# Substitutions in an antibody against a MarR-type protein

The target is a MarR-type helix-turn-helix domain-containing protein from Pseudomonadota. The site is mostly helical and rich in arginine and lysine.

Target sequence: MTRLEIGVGSLKKAAAEFVKTAHALEKGATVRRREQLFFADMPTLLKTLTSERWRMVEHLKRNGPLSINALARQLGRNYKNVHGDVRRLMEIGLVERLEDGRIRVPYSSIIAELKMAA

Starting antibody Fv: VH: QVQLVQSGAEVKKPGASVKVSCKASGYTFTDHILNWVRQAPGQGLEWMGWINPGNGQTNYAQKVQGRVTMTADTSTSTAYMDLRSLRSDDTAVYYCARFYDWDSPPDDPNGNVWGQGTTVTVSS VL: DIVMTQTPLSLSVTPGQPASISCKSSQSLEDDDGFTYLYWYLQKPGQPPQLLIYEVSNRFSGVPDRFSGSGSGTDFTLKISRVEAEDVGIYYCMQDSVDSTTFGQGTKVEIK

A model of the two together, with the target as the first chain:
Amino acid sequence: MTRLEIGVGSLKKAAAEFVKTAHALEKGATVRRREQLFFADMPTLLKTLTSERWRMVEHLKRNGPLSINALARQLGRNYKNVHGDVRRLMEIGLVERLEDGRIRVPYSSIIAELKMAA
Amino acid sequence: QVQLVQSGAEVKKPGASVKVSCKASGYTFTDHILNWVRQAPGQGLEWMGWINPGNGQTNYAQKVQGRVTMTADTSTSTAYMDLRSLRSDDTAVYYCARFYDWDSPPDDPNGNVWGQGTTVTVSS
Amino acid sequence: DIVMTQTPLSLSVTPGQPASISCKSSQSLEDDDGFTYLYWYLQKPGQPPQLLIYEVSNRFSGVPDRFSGSGSGTDFTLKISRVEAEDVGIYYCMQDSVDSTTFGQGTKVEIK
Repeated sequence: MTRLEIGVGSLKKAAAEFVKTAHALEKGATVRRREQLFFADMPTLLKTLTSERWRMVEHLKRNGPLSINALARQLGRNYKNVHGDVRRLMEIGLVERLEDGRIRVPYSSIIAELKMAA
Repeated sequence: QVQLVQSGAEVKKPGASVKVSCKASGYTFTDHILNWVRQAPGQGLEWMGWINPGNGQTNYAQKVQGRVTMTADTSTSTAYMDLRSLRSDDTAVYYCARFYDWDSPPDDPNGNVWGQGTTVTVSS
Repeated sequence: DIVMTQTPLSLSVTPGQPASISCKSSQSLEDDDGFTYLYWYLQKPGQPPQLLIYEVSNRFSGVPDRFSGSGSGTDFTLKISRVEAEDVGIYYCMQDSVDSTTFGQGTKVEIK
């Protein structure tokens, strides 16, 4: 079971999480695998994970693996736009391509958390 | 080996229609869009549009919008470009082409393939 | 409608000398994700166009390393470090956006 955590964060937080994981392994603890996708700020997150792209991720998670052509047809969207969205989603690791050319979301669950300080 | 083989030359009168065919082989026809590009004698390349055989979607250049219909027959792996209400300035070589795209392997020479061209002459 | 403007339209080059072709777009070719779909083609006499450069600067399979592409935004350049007889033909830049594909006017390259 692979869980993806999506959020807004800094390199300092990512480095701290790495140090925590290293310490746990040195003490012989079993560490659960976590995948993380963090954006520098909320505007960057929203620019990257648009409503159309999020709807695509949900659809692909429910109905995948699919070809890009099949995904465009099932979403009722222009092929070139879907093709470009898939490129970006693959670049950030939300979508992966299988050996047969079909694409899928490789996570069993996705958790997104927005903390608004003060 | 990927190939795009086009139908033969056509001579038409103004006001008529022409339908150019493009038979694909060596790849899964429904996995890639096909572009149509024309070139008038002594002139540059002009994009006409694309068709996605996998879902039937098309996108036409504004200059030919309303006069062109692009279709695909998946049972024969053949794309068609139908241009209506022909004018003398439609005289050109018409190409079908599979353009290179980011999802093609970078070392694959089959990622960019053009048909041999079809000469269409419109004259009275 | 993105207009692609090439300069020069004709170029006569002594064999072994460099050549440079400019392509300007009427608007930025960089999409919202930072990708730039700018291509260069060579059309030799009597042949369909053949791809030289994809996405600004990447050489297509089998293209000699004397060909290089560069640029960003609205300004792009194809360079041939040493022109050979086989490089004769018409060079086109092309942009491939979601809405349309457009070519430059072409640059004819000849050996003098």

Numbering runs sequentially along each chain. Binder residues are labelled VH or VL, and all others belong to the target. Every structure and outcome here is a computed prediction, untested by experiment.

## Arginine in place of VL Asp33

Problem. VL Asp33 forms salt bridges with target Arg53 and Arg88. Is the mutant with arginine here a stronger binder?

Solution. No, it is predicted to bind about as well, and aspartate stays. The arginine sits near the like charges of Arg53 and Arg77, but hydrogen-bonds to Asn81 and pairs with Asp85. These new partners may offset the repulsion and the lost salt bridges.

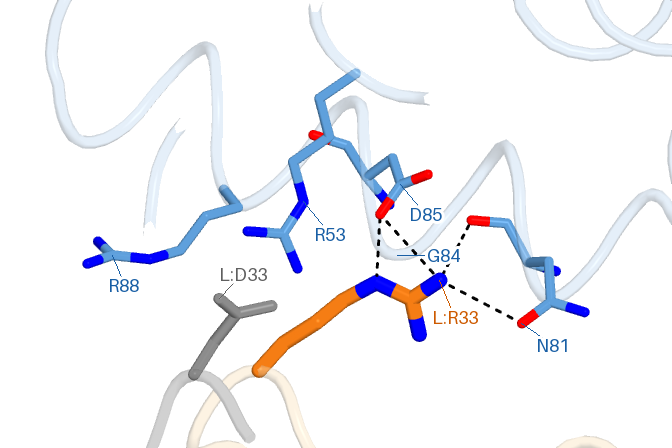
Arginine (orange) in place of VL Asp33 (gray), with target Arg53, Asn81, Asp85 and Arg88 (blue). The close-ups each come from a single predicted structure, whose polar contacts are dashed; some don't hold up in repeat predictions, and the text doesn't count them.

## Tyrosine in place of VL Phe35

Problem. VL Phe35, in CDR-L1, rests against target Arg87 and Glu91. Is binding diminished in the tyrosine mutant?

Solution. No; predicted binding is enhanced, and this becomes the best design so far. The ring keeps its packing, while the added hydroxyl hydrogen-bonds to Glu91, which probably explains the gain.

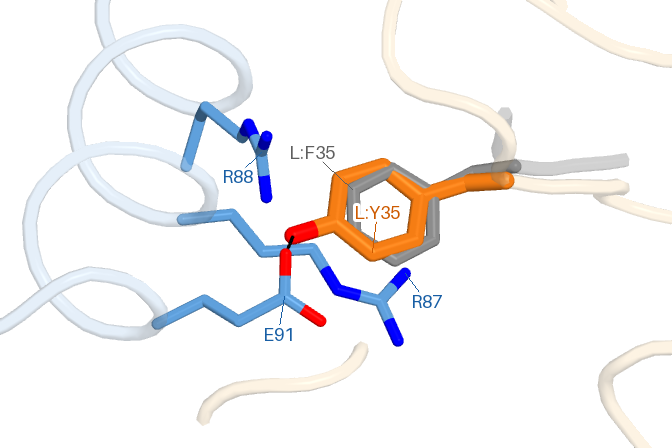
Tyrosine in place of VL Phe35, with target Arg87, Arg88 and Glu91.

## Asparagine in place of VL Asp96

Problem. VL Asp96, in CDR-L3, forms a salt bridge with target Lys80. With asparagine here, would the complex be more or less stable?

Solution. Less stable, in the model, so aspartate stays. Asparagine still hydrogen-bonds to Lys80, but a neutral amide probably holds the lysine less firmly than a charged carboxylate does.

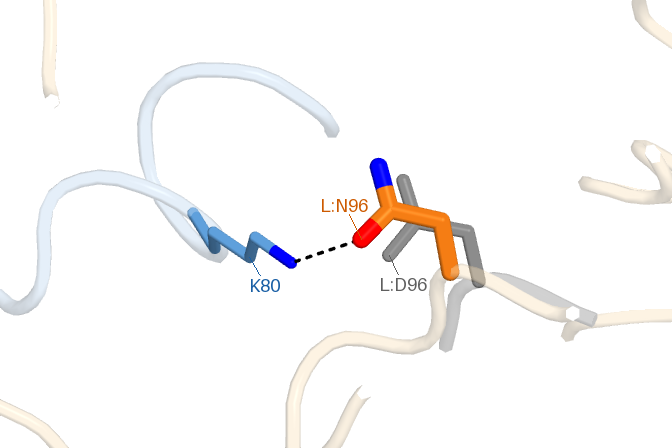
Asparagine in place of VL Asp96, with target Lys80.

## Leucine in place of VH Ile33

Problem. VH Ile33, in CDR-H1, lies against target Tyr79 and Lys80. What is the net effect on binding of substituting leucine?

Solution. No net effect is predicted, and the mutant is set aside. Leucine meets the same residues, and VH Asp101 gains a hydrogen bond to His83. The two hydrophobic isomers seem to fill this space similarly.

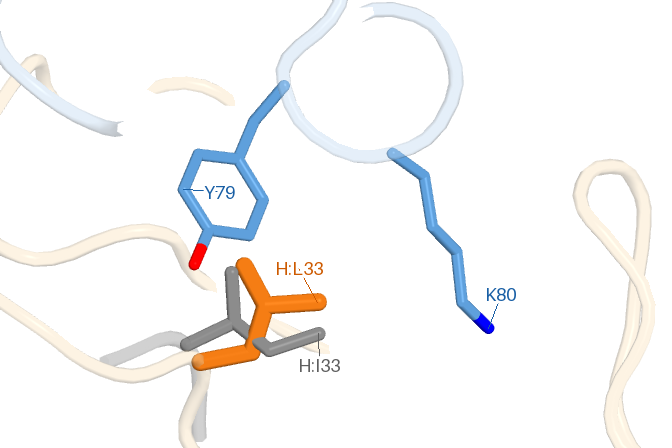
Leucine in place of VH Ile33, with target Tyr79 and Lys80.

## Asparagine in place of VL Ser97

Problem. VL Ser97, in CDR-L3, only grazes target Lys80. What impact does asparagine have on binding strength?

Solution. Computed binding strength is unaffected, and serine stays. Asparagine is just as peripheral to Lys80, so its amide apparently finds no useful partner.

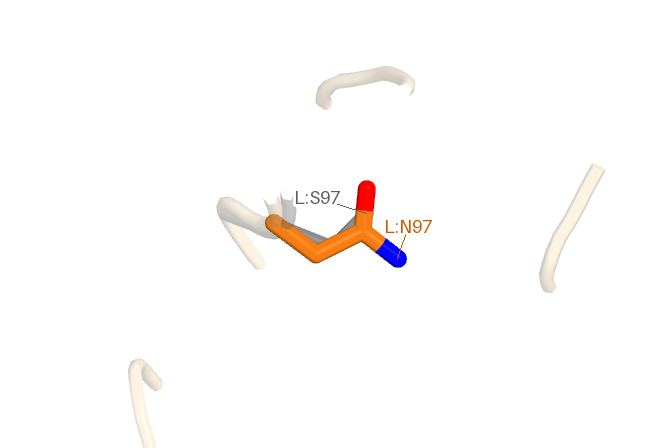
Asparagine in place of VL Ser97, with no target residue near enough to draw.

## Phenylalanine in place of VL Leu38

Problem. VL Leu38, in CDR-L1, has no lasting contact with the target. Is the phenylalanine mutant a stronger binder?

Solution. No, it is expected to bind about as well, and leucine stays. Although VL Val98 now meets Asn81 and VH Asn52 leaves Tyr79, the ring itself does not engage the target, which may be why little changes.

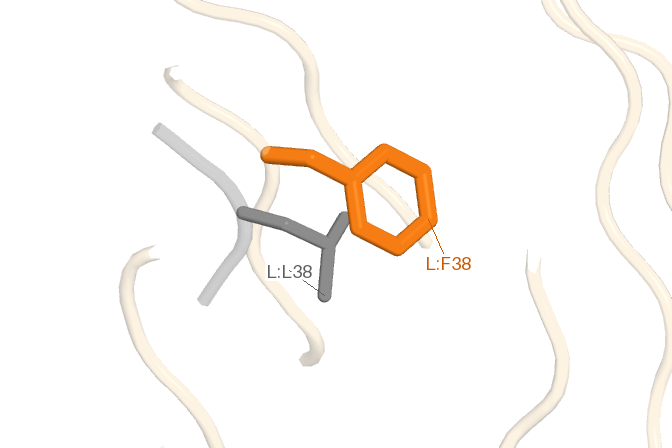
Phenylalanine in place of VL Leu38, with no target residue near enough to draw.

## Glycine in place of VH Asp103

Problem. VH Asp103, in CDR-H3, hydrogen-bonds to target His83 and meets Arg97 through packing and a backbone hydrogen bond. Is binding diminished in the glycine mutant?

Solution. Yes, predicted binding is diminished, so aspartate stays. Glycine only brushes those residues, and a new bond from VH Asp31 to Ser67 does not make up the difference. Removing the side chain probably costs a polar anchor and may loosen the loop.

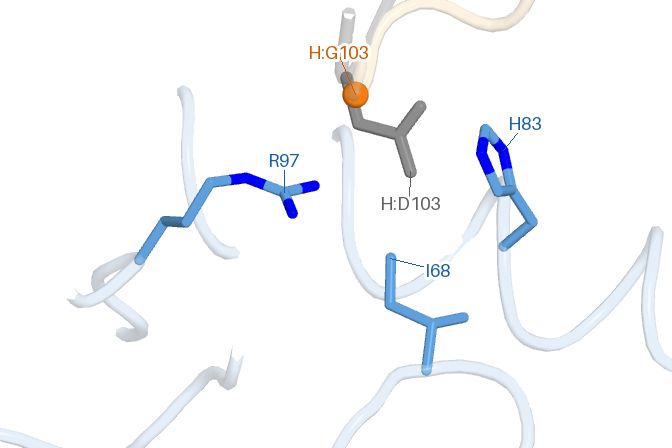
Glycine in place of VH Asp103, with target Ile68, His83 and Arg97.

## Alanine in place of VH Trp50 and glutamate in place of VL Tyr35

Problem. VH Trp50 lies against target Lys80, and VL Tyr35 against Arg87 and Glu91. With alanine and glutamate respectively, would the complex be more or less stable?

Solution. Far less stable, by prediction, and neither is kept. The mutant cannot be placed reliably on the target, so its contacts are unknown. Losing both aromatic surfaces and putting an acid near Glu91 are plausible causes that cannot be separated here.

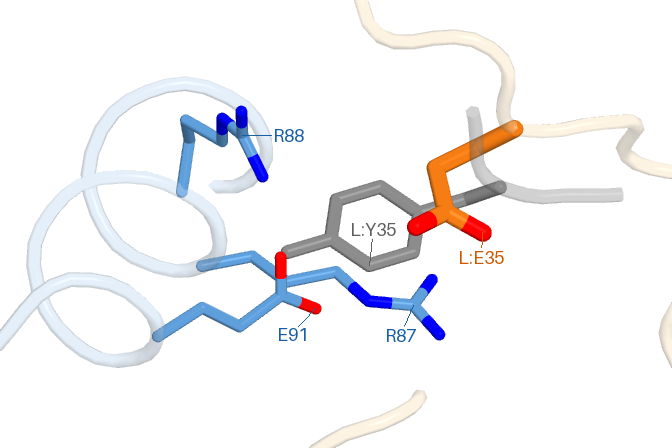
Glutamate in place of VL Tyr35, with target Arg87, Arg88 and Glu91.

## Asparagine in place of VL Asp33 and phenylalanine in place of VL Tyr35

Problem. VL Asp33 pairs with target Arg53 and Arg88, while VL Tyr35 hydrogen-bonds to Glu91. What is the net effect of asparagine and phenylalanine at these positions?

Solution. A net loss in modelled binding, and both are dropped. Asparagine hydrogen-bonds to Arg53 and touches Arg88 without salt bridges, while phenylalanine keeps Arg87 but loses Glu91. Undoing the earlier tyrosine gain probably contributes; the asparagine's share is unknown.

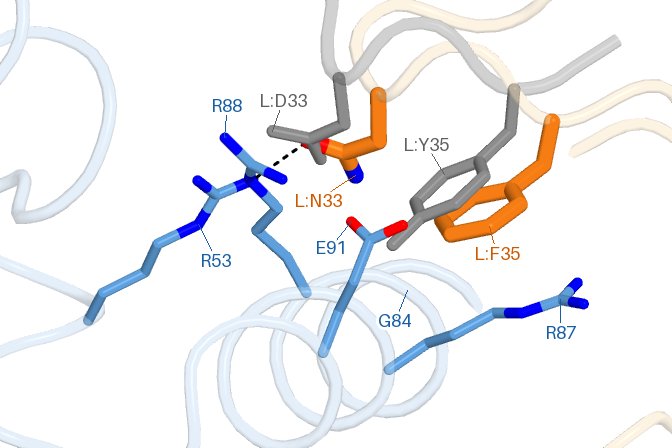
Asparagine in place of VL Asp33 and phenylalanine in place of VL Tyr35, with target Arg53, Arg87, Arg88 and Glu91.

## Proline in place of VL Tyr35

Problem. VL Tyr35 lays its ring against target Arg87 and Glu91. How does proline here affect binding strength?

Solution. Predicted binding strength decreases sharply, and tyrosine stays. No dependable bound arrangement emerges. Proline lacks the aromatic face and hydroxyl, and its constrained backbone may also distort CDR-L1.

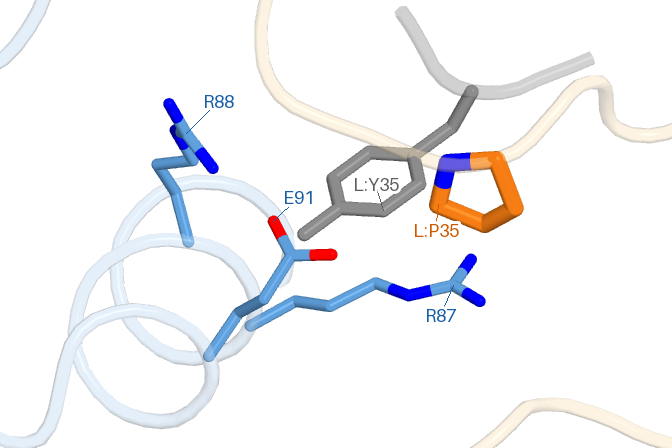
Proline in place of VL Tyr35, laid onto the earlier design's pose, with target Arg87, Arg88 and Glu91.

## Alanine in place of VL Tyr35

Problem. VL Tyr35 spans target Arg87 and Glu91, hydrogen-bonding to the latter. Is the alanine mutant a stronger binder?

Solution. No, it is predicted to be far weaker and is discarded. Alanine scarcely reaches Arg87. Since it lacks proline's backbone constraint, losing the tyrosine side chain seems enough to explain a large drop.

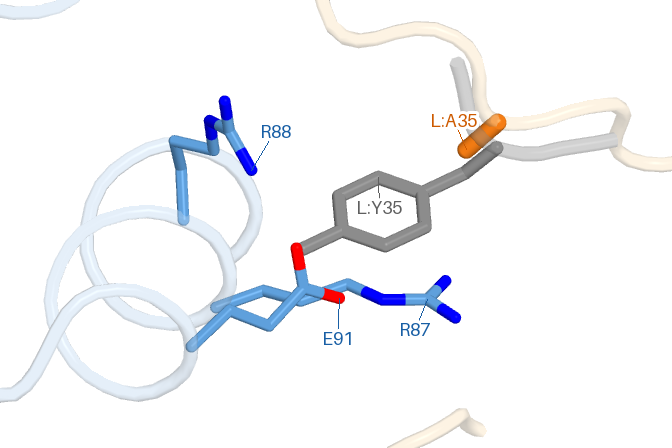
Alanine in place of VL Tyr35, with target Arg87, Arg88 and Glu91.

## Arginine in place of VH Gly54 and glycine in place of VH Asp103

Problem. VH Gly54, in CDR-H2, skims target Asn69 and Arg73, while VH Asp103 holds His83 and Arg97. Is binding diminished with arginine and glycine respectively?

Solution. Yes, greatly diminished in the model, and neither is kept. The arginine presses against Asn69, Ala70 and Arg73, while VH Trp50, VH Asn52 and VH Asn55 lose their packing. The new glycine retains only a backbone bond to Arg97. That glycine alone costs less, suggesting that arginine adds harm, perhaps by crowding CDR-H2 or repelling Arg73.

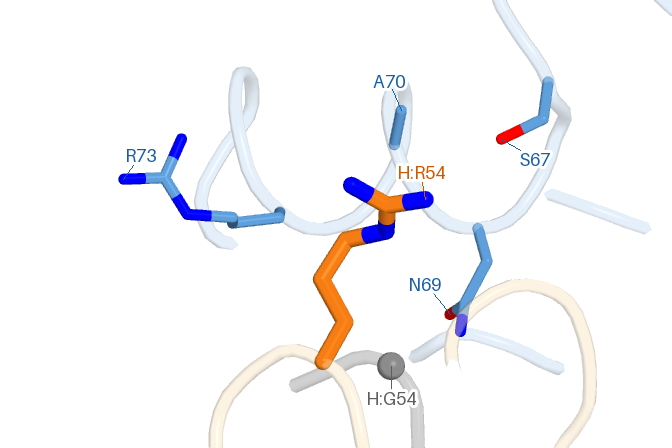
Arginine in place of VH Gly54, with target Ser67, Asn69, Ala70 and Arg73.

## Asparagine in place of VL Asp33 and aspartate in place of VL Tyr37

Problem. VL Asp33 pairs with target Arg53 and Arg88, and VL Tyr37 both touches and hydrogen-bonds to Arg87. With asparagine and aspartate respectively, would the complex be more or less stable?

Solution. Much less stable, as computed, so both are dropped. Asparagine again bonds to Arg53 and touches Arg88, but the short aspartate hardly reaches Arg87 despite its complementary charge. Losing the ring is a likely cause, although neither substitution is tested alone.

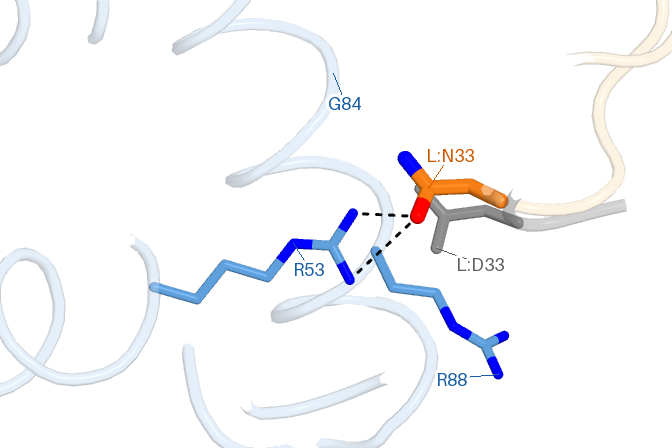
Asparagine in place of VL Asp33, with target Arg53, Gly84 and Arg88.

## Glutamate in place of VH Asp103 and alanine in place of VL Ser97

Problem. VH Asp103 engages target His83 and Arg97, while VL Ser97 brushes Lys80. What is the net effect of glutamate and alanine at these positions?

Solution. A net loss in predicted binding, and neither is kept. Glutamate keeps the hydrogen bonds, reaches Ile68 and forms a salt bridge with Arg97, while alanine has no lasting contact. Nearby CDR-L3 residues gain bonds to Asn78 and Lys80, but VH Gln57 loses its bonds to the target backbone. These mixed changes do not clearly explain the loss.

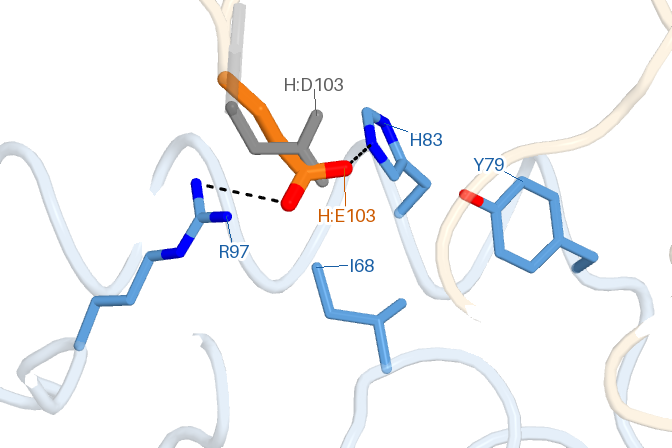
Glutamate in place of VH Asp103, with target Ile68, Tyr79, His83 and Arg97.

## Methionine in place of VH Asn52

Problem. VH Asn52, in CDR-H2, hydrogen-bonds to target Asn69 and leans on Tyr79. What impact does methionine have on binding strength?

Solution. Predicted binding strength increases, and methionine joins VL Tyr35 in the best design so far. It gives up the hydrogen bond but nestles against both Asn69 and Tyr79. The asparagine's contact with Tyr79 disappears in many earlier mutants, so a longer, nonpolar side chain may hold that ring more steadily.

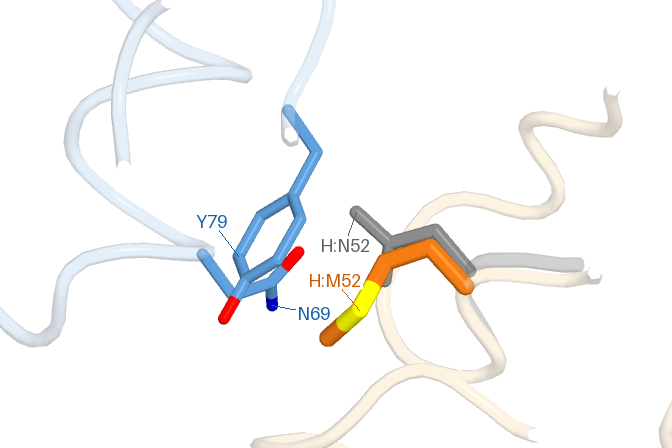
Methionine in place of VH Asn52, with target Asn69 and Tyr79.

## Isoleucine in place of VH Trp102

Problem. VH Trp102, in CDR-H3, covers target His83, Val86, Arg87 and Met90, and hydrogen-bonds to His83. Is the isoleucine mutant a stronger binder?

Solution. No, it is modelled as a much weaker binder, and tryptophan stays. Isoleucine touches only Arg87. It probably lacks the breadth to cover this patch, and its side chain cannot donate a hydrogen bond.

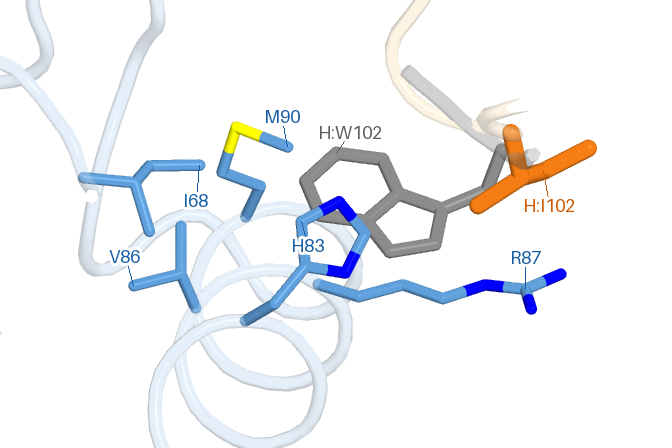
Isoleucine in place of VH Trp102, with target His83, Val86, Arg87 and Met90.

## Leucine in place of VH Ile33 and aspartate in place of VH Asn112

Problem. VH Ile33 lies against target Tyr79 and Lys80, whereas VH Asn112, in CDR-H3, makes no lasting target contact. Is binding diminished with leucine and aspartate respectively?

Solution. No; predicted binding is enhanced, and both are kept. Leucine meets the same partners, aspartate stays off the target, and VH Trp50 gains contact with Asn78. Leucine alone is neutral in an earlier design, so the gain may involve the added negative charge or the combination. The contacts do not settle this.

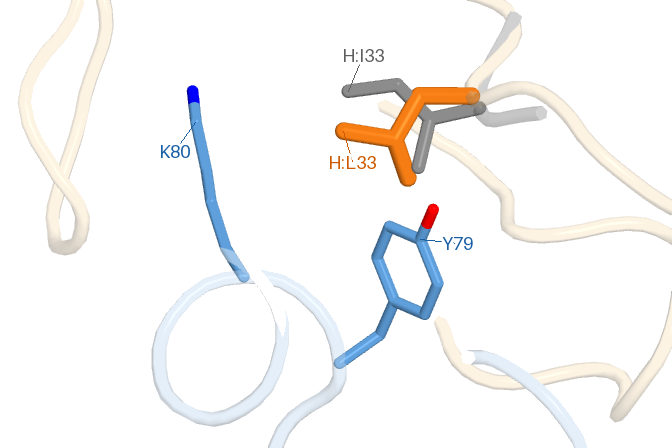
Leucine in place of VH Ile33, with target Tyr79 and Lys80.

## The final design and what this target favors

The best design overall carries VL Tyr35, VH Met52, VH Leu33 and VH Asp112. It is predicted to bind far better than the start, with a confidently modelled interface.

Final sequence: VH: QVQLVQSGAEVKKPGASVKVSCKASGYTFTDHLLNWVRQAPGQGLEWMGWIMPGNGQTNYAQKVQGRVTMTADTSTSTAYMDLRSLRSDDTAVYYCARFYDWDSPPDDPNGDVWGQGTTVTVSS VL: DIVMTQTPLSLSVTPGQPASISCKSSQSLEDDDGYTYLYWYLQKPGQPPQLLIYEVSNRFSGVPDRFSGSGSGTDFTLKISRVEAEDVGIYYCMQDSVDSTTFGQGTKVEIK

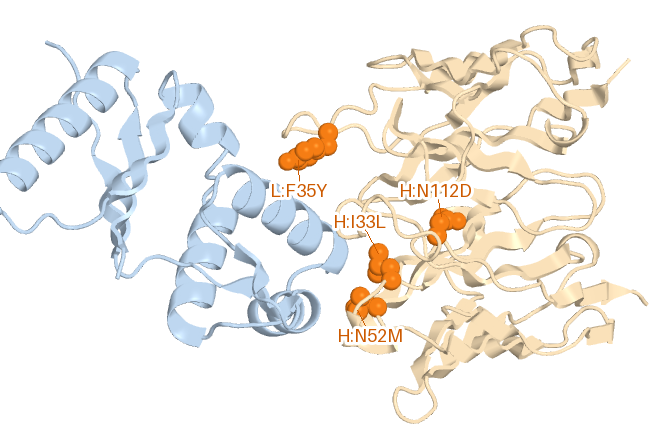
The final complex, with the target pale blue, the binder pale orange and the substituted side chains as orange spheres.

The predictions favor large aromatic side chains around target Arg87: VH Trp102, VL Tyr35 with its hydroxyl toward Glu91, and probably VL Tyr37. They also favor short acids, with VL Asp96 facing Lys80 and VH Asp103 facing His83 and Arg97. Around Tyr79 and Lys80 they favor nonpolar packing from VH Met52, leucine or isoleucine at VH position 33, and possibly VH Trp50.

VL positions 33, 38 and 97 each tolerate the single substitution tried. The changes to avoid, by these predictions, are shrinking the aromatic contacts, removing the acid of VL Asp96 or VH Asp103, and probably putting a bulky positive side chain in place of VH Gly54.